Changing a minibinder against a Chloroflexota peptidase A2 domain-containing protein

The target was a peptidase A2 domain-containing protein from a Chloroflexota bacterium.

Target sequence: MTRRFSGRLSRGGLRPHPELDQVGRPMINLVVASGQRRGQVSFMIDTGADFTIVAPRRTRELFGTEIDYGAVLPSRRLPIAGIGPGTVDTIIQRVGLLMTDDDGAVFRLSQTMLFAVPRTGAAGHWRVPSVLGRDVLRRFELRLSYDPPTVSLILND

Starting binder sequence: SVPVTPAEFKIHDKVQKTVKKLQKEFKAAGKTLEELLKAVAKIYSEKQAKIAHKAFLNKIAKAPGGSPELIELLRFNQFLNLLNNYIESKK

Backbone model:
């Protein structure tokens, strides 16, 4: 059975360089569920990323003010470099990805993901989107086309 | 996240009712999902579609886990994701 989960190509505003605004970022909306909390996250599909990482603003929306990085067990913390300026603290969390295909069938995928937590104070303003990495992408066939502009994850089960 | 106003819930209710009606008619007529998305996109602006979507996401966050209500909300949310994608693709 083939199932399709359609995303979108999203163009950023390149105000100084509109000639470069021809390239859309492949985005897909997935619902992240952890305990009693649920929320939709717009992920940038990134085949260059090893790990799926939820951006700090979406982490805050999902968990509220309940994240105390200092109280998280050391085995569940991972500092990551390369996601903007400096090192970004992440929390390792097993979650449900609630995926609905284009025909309306709901699938739940159990997935361990990273949740980026902004440092308080001066380090809280990075703007990197949430990233869907190869840890999730390896489960699907990824189809990306710019003419016509389409992006989808395909599941053959 | 930004709270959903009563006016925004009214848009949500209207969009949901219209979509349910058209889904039944298009299924009975053998029409495709793309034809349905096109028809709905002629009725609602991008702004109205995004407002309806915001209200649905609020309901998904609050629905009981494992409930039939949650499943139906996820189904409609995906339709709204696809609608917003369709509208964006026509810009």
């Amino acid at each position: 059975m083939t199932r399709r989960f359609s995303g979108r190509l999203s163009r950023g505003g390149l105000r100084p360089h509109p000639e470069l605004d021809q390239v859309g970022r492949p985005m897909i909306n997935l619902v992240v569920a952890s305990g009693q909390r649920r929320g939709q996250v717009s992920f940038m599909i990134d085949t260059g990323a090893d790990f799926t990482i939820v951006a700090p603003r979406r982490t805050r929306e999902l968990f509220g003010t309940e994240i105390d990085y200092g109280a998280v067990l050391p085995s569940r913390r991972l500092p990551i470099a390369g996601i903007g300026p400096g090192t970004v603290d992440t929390i390792i969390q097993r979650v449900g990805l609630l995926m609905t295909d284009d025909d309306g069938a709901v699938f739940r995928l159990s997935q361990t993901m990273l949740f980026a937590v902004p440092r308080t104070g001066a380090a809280g303003h990075w703007r990197v989107p949430s990233v869907l990495g190869r840890d999730v992408l390896r489960r699907f066939e990824l189809r990306l086309s710019y003419d016509p502009p389409t992006v989808s994850l395909i599941l053959n089960d | 996240s930004v709270p959903v106003t009563p006016a925004e819930f009214k848009i949500h209710d209207k969009v949901q009712k219209t979509v349910k009606k058209l889904q039944k008619e298009f299924k009975a007529a053998g029409k495709t999902l793309e034809e349905l998305l096109k028809a709905v996109a002629k009725i609602y602006s991008e702004k109205q579609a995004k407002i309806a979507h915001k209200a649905f996401l609020n309901k998904i966050a609050k629905a009981p886990g494992g409930s039939p209500e949650l499943i139906e909300l996820l189904r409609f949310n995906q339709f709204l994701n696809l609608l917003n994608n369709y509208i964006e693709s026509k810009k």

All structures and effects on binding described here were computed, not measured.

Step 1. Binder Glu34 to Lys and Lys42 to Gly were made together in helix 2, where neither original residue had a steady target contact. The variant's predicted binding outperformed the starting design, and it became the current lead. Neither new residue engaged the target, so contacts did not explain the gain, and neither change could be credited alone.

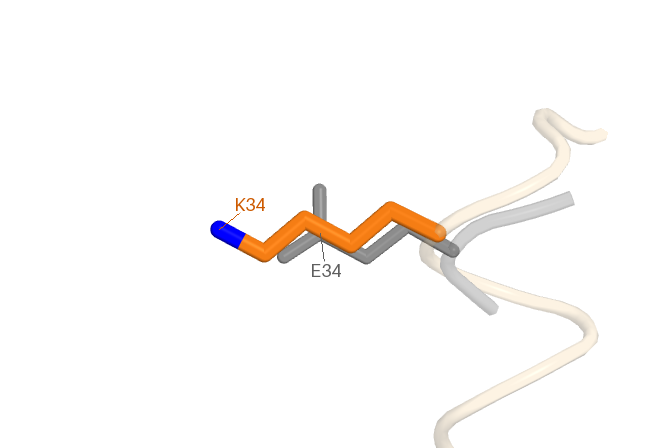
Glu34 to Lys, with no target residue close enough to draw; close-ups show old side chains in gray, new ones in orange and target residues in blue. The close-ups each come from a single predicted structure, whose polar contacts are dashed; the text follows the consensus of the predictions, so the two can differ.

Step 2. Ala63 to Asn altered a binder loop residue with a backbone hydrogen bond to target Arg38. With this change, predicted binding appeared diminished, and it was dropped. The bond survived, and binder Gln78 even gained contacts with target Asp101 and Asp102, leaving the decline without an obvious cause.

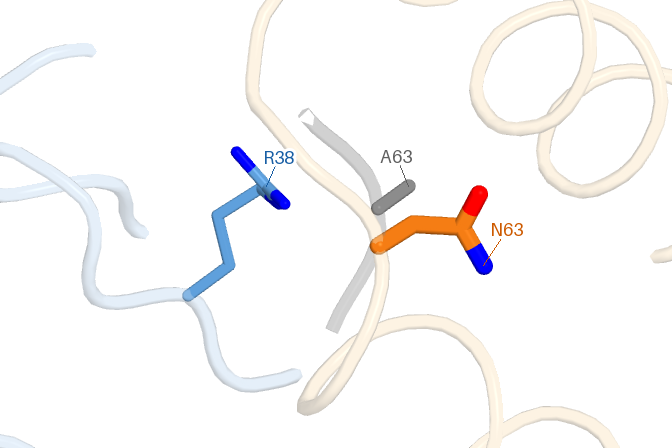
Ala63 to Asn, with target Arg38.

Step 3. Leu33 to Val shortened a helix 2 side chain that rested against target Asp102. This form was predicted to grip the target less tightly and was set aside. Valine made no steady contact, probably for lack of reach, and a hydrogen bond gained between binder Gln78 and Asp102 evidently did not compensate.

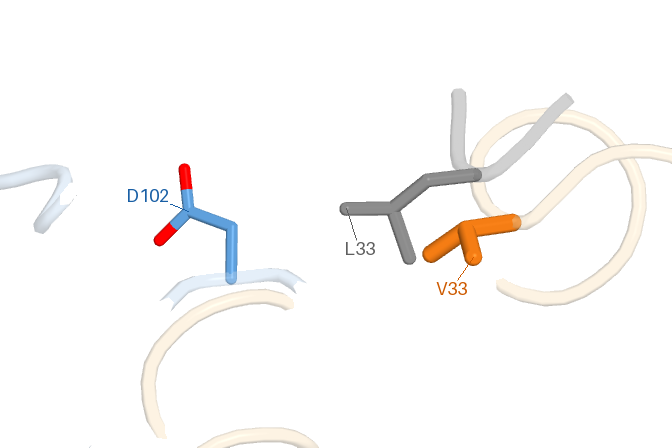
Leu33 to Val, with target Asp102.

Step 4. Ile60 to Trp in helix 3 was paired with Ile71 to Met in helix 4. Ile60 had packed against target Arg38 and bonded to it through the backbone, while Ile71 touched target Val106. The pair left a much weaker predicted binder and was discarded. Met71 still met Val106, and Trp60 lay against target Val31 and Arg38. However, binder positions 60 and 63 lost their backbone bonds to Arg38, and binder Leu57 left target Gln40. The bulky indole may have displaced this stretch, though methionine could have contributed.

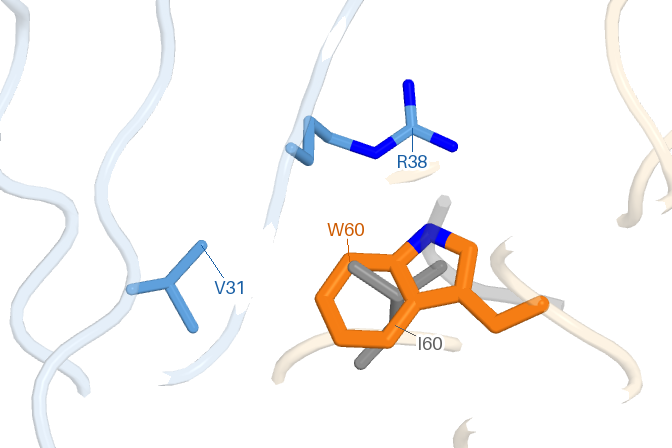
Ile60 to Trp, with target Val31 and Arg38.

Step 5. Phe76 to Leu replaced a helix 4 residue with no lasting target contact. The variant was expected to bind more tightly than the current lead and took its place. Leucine made no steady contact either, so any benefit was presumably indirect, perhaps through the binder's own packing.

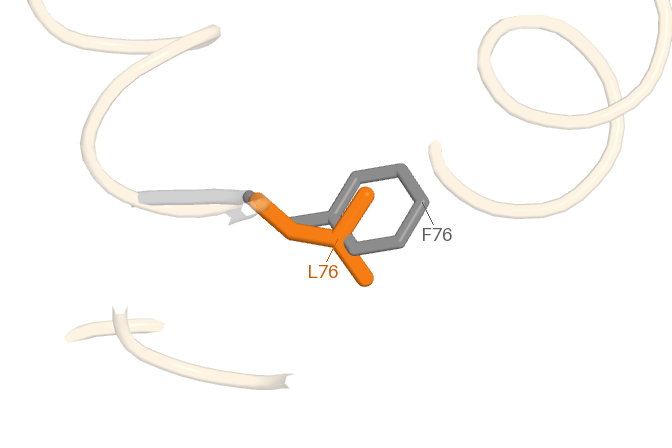
Phe76 to Leu, with no target residue near enough to show.

Step 6. Leu57 to Phe and Ile60 to Val came together in helix 3, where Leu57 contacted target Gln40 and Ile60 held target Arg38. Predicted binding fell far short of the current lead, and neither was kept. Phe57 touched target Gly39 as well as Gln40. Val60 retained the backbone bond but no longer packed against Arg38, and binder Asn85 lost its packing with target Arg8. Either the added ring or the shortened side chain could have spoiled the fit.

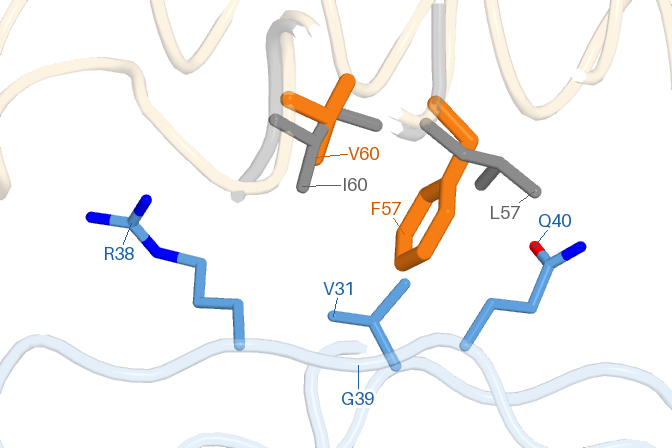
Leu57 to Phe and Ile60 to Val, with target Val31, Arg38, Gly39 and Gln40.

Step 7. Ala61 to Leu enlarged a helix 3 residue that only grazed target Gln36 and Arg38. In its presence, modelled binding appeared sharply diminished, so alanine stayed. Leucine did pack against Arg38, but may have crowded a residue that the neighboring binder backbone already held. More contact need not mean a better fit.

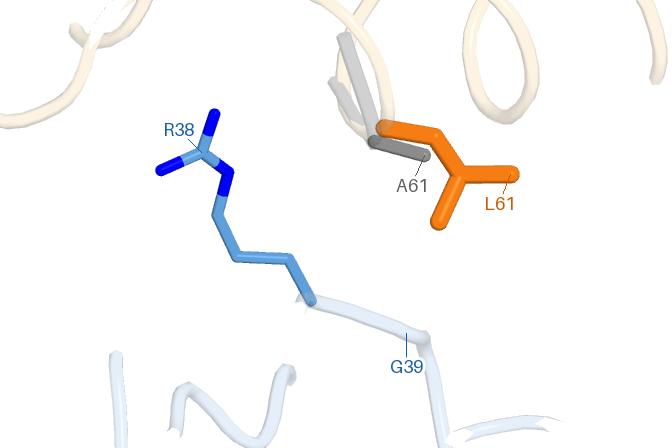
Ala61 to Leu, with target Arg38 and Gly39.

Step 8. Gly65 to Val added a side chain where a binder loop brushed target Gln36 and Arg38. The valine form gripped less tightly in the prediction and was rejected. It made only glancing contact with those residues and target Gly35. Glycine permits backbone angles that valine resists, and the loop may have needed that freedom.

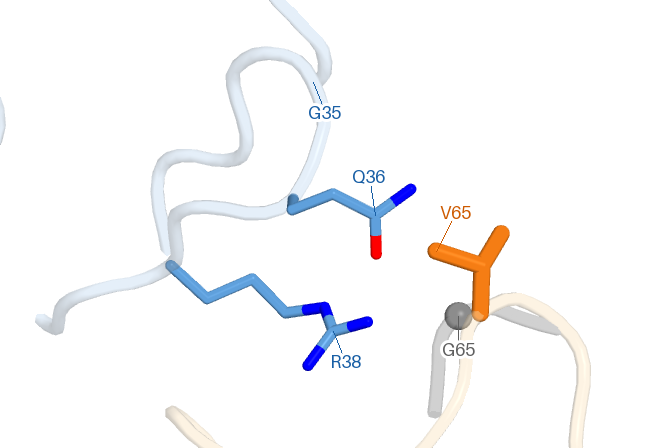
Gly65 to Val, with target Gly35, Gln36 and Arg38.

Step 9. Leu74 to Phe changed the helix 4 residue seated on target Val31, Leu98 and Val106, a hydrophobic patch on the strands. It left a weaker predicted binder and was not retained. Phenylalanine kept Leu98 and gained a backbone hydrogen bond to target Thr100, but lost both valines. Binder Ile71 and Arg75 stopped packing on target Val106 and Gly104, while binder Gln78 traded its Thr100 bond for contacts with target Ser6, Asp101 and Asp102. The ring probably fitted the patch poorly and shifted the helix.

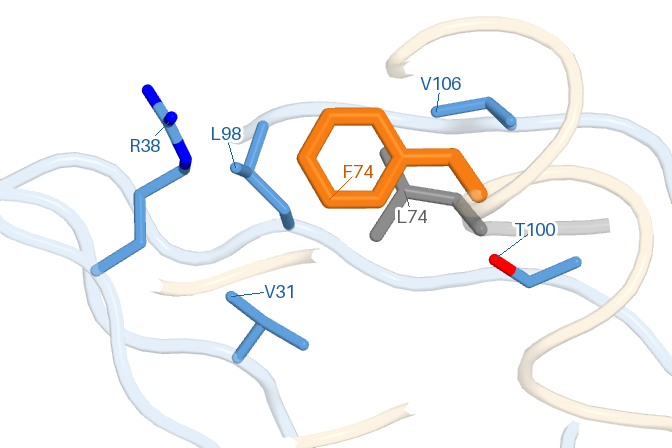
Leu74 to Phe, with target Val31, Arg38, Leu98, Thr100 and Val106.

Step 10. Leu74 to Glu put a negative charge at the position covering that same patch. The variant was expected to bind far less tightly than the current lead, so leucine remained. No reliable bound arrangement emerged from which to read contacts. Burying a carboxylate among nonpolar side chains is costly, and together with the phenylalanine result this suggested that both greasiness and shape mattered.

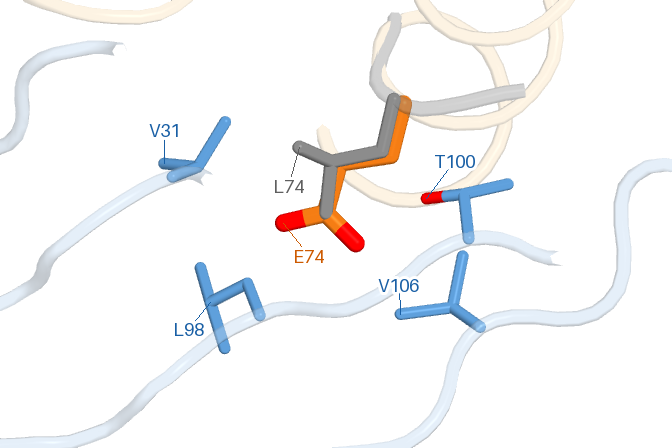
Leu74 to Glu, laid onto the earlier design's pose, with target Val31, Leu98, Thr100 and Val106.

Step 11. Asn81 to Phe removed a helix 4 amide that hydrogen-bonded to target Asn29 and Gln40. Predicted binding roughly paralleled the current lead, which stayed unchanged. The ring settled against target Ser6, Gly7 and Arg8, and binder Ile60 gained packing with target Val31 and Gly39. Binder Gln78 switched its bond from target Thr100 to Asp102, and binder Asn85 lost Gly7 and Arg8. New packing seemed to offset the lost polar contacts.

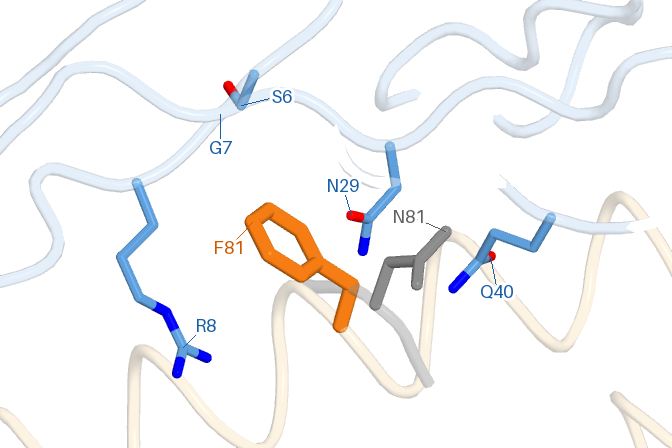
Asn81 to Phe, with target Ser6, Gly7, Arg8, Asn29 and Gln40.

Step 12. Val2 to Leu altered a loop residue at the binder's N-terminus that had no steady target contact. Predicted binding appeared essentially unaffected, and the change was not carried forward. Leucine also stayed off the target, consistent with a conservative swap outside the interface.

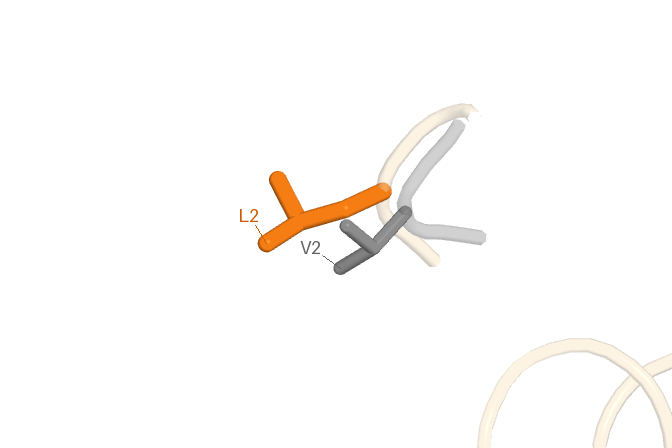
Val2 to Leu, with no target residue close enough to draw.

Step 13. Asn81 to Ser placed a shorter polar side chain where asparagine linked target Asn29 and Gln40. This form was predicted to grip far less tightly and was dropped. Its placement on the target was too uncertain to interpret. Serine was plausibly too small to supply either asparagine's hydrogen bonds or phenylalanine's substitute packing.

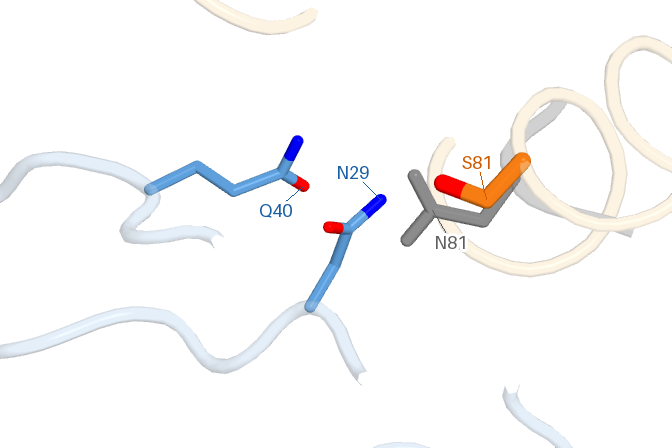
Asn81 to Ser, with target Asn29 and Gln40.

Step 14. Leu82 to Thr changed a helix 4 residue that leaned on target Asp102. It left a much weaker predicted binder and was discarded. Threonine made no steady contact, and binder Asn85 lost its bond to the target Gly7 backbone, although binder Arg75 regained one to the target Gly104 backbone. Threonine's short reach and poorer helix-forming tendency may both have counted.

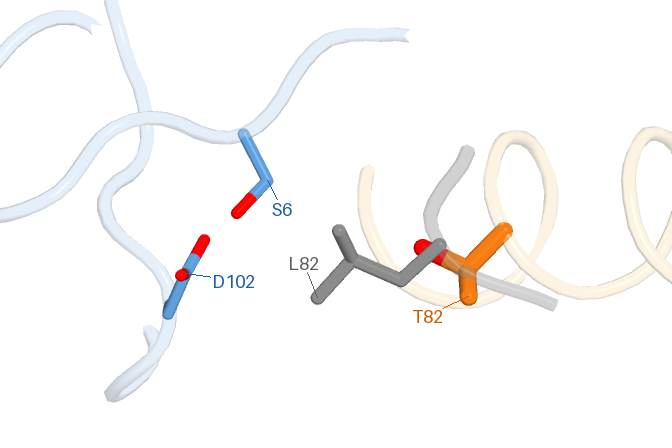
Leu82 to Thr, with target Ser6 and Asp102.

Step 15. Leu82 to Met offered a flexible, unbranched side chain in place of the leucine against target Asp102. The variant was expected to bind far less tightly than the current lead and was set aside. Methionine still touched Asp102, so contacts did not account for the drop. With threonine also faring badly, leucine's particular shape seemed to matter beyond reach alone.

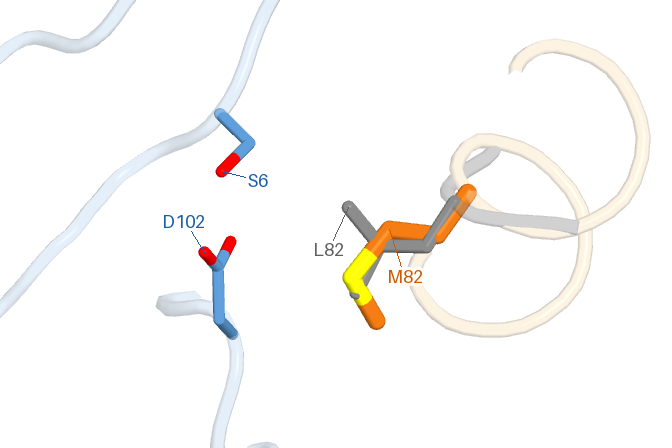
Leu82 to Met, with target Ser6 and Asp102.

Step 16. Phe56 to Val shrank a helix 3 residue with no steady target contact. Its predicted binding outperformed the current lead, and it was kept. Valine stayed off the target too, but binder Arg75 bonded to the target Gly104 backbone and binder Gln78 to target Asp102. Repacking within the binder may have seated helix 4 better, although each bond had also appeared in variants that fared worse.

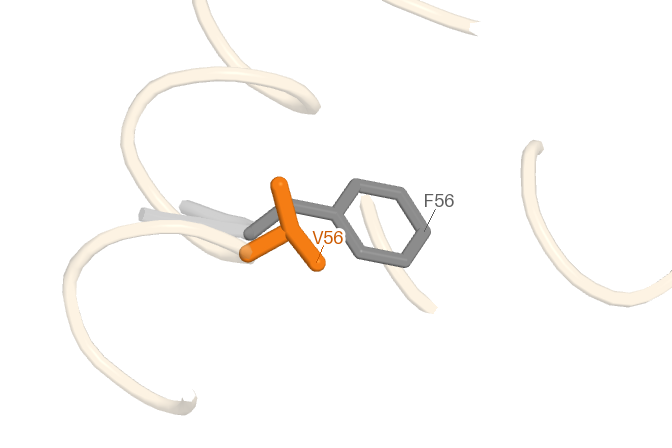
Phe56 to Val, with no target residue near enough to show.

The best design carried Glu34 to Lys, Lys42 to Gly, Phe56 to Val and Phe76 to Leu. It had a confidently modelled interface and far better predicted binding than the start, yet none of the changed residues steadily touched the target.

Final binder sequence: SVPVTPAEFKIHDKVQKTVKKLQKEFKAAGKTLKELLKAVAGIYSEKQAKIAHKAVLNKIAKAPGGSPELIELLRLNQFLNLLNNYIESKK

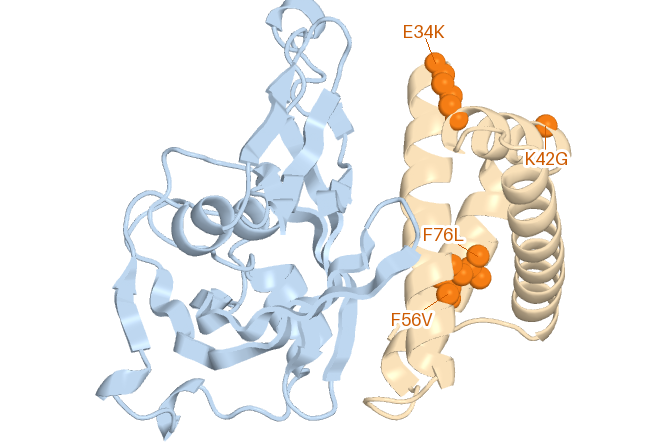
The final complex, with the target in pale blue, the binder in pale orange and side chains differing from the start as orange spheres.

The predictions favored a binder whose helix 4 covered the target's hydrophobic patch of Val31, Leu98 and Val106 with Leu74, flanked by Ile71. Polar binder residues surrounded this center: Arg75 bonded to target Gly104, Gln78 to Thr100 and Asp102, Asn77 to Gln40, and Asn85 to Gly7. Position 81 did best with an amide reaching target Asn29 and Gln40 or a ring supplying other packing, and position 82 with leucine against target Asp102. Target Arg38 was held by backbone bonds from binder Ile60 and Ala63 and packing from Ile60 and Leu70, while binder Leu57 rested on target Gln40.

The predictions disfavored charge or an aromatic ring at binder position 74, shorter side chains at 33 and 81, threonine or methionine at 82, and larger residues at 61, 63 and 65 near target Arg38. Both paired changes involving Ile60 also fared badly. What they favored was keeping the contact residues and adjusting the binder behind them.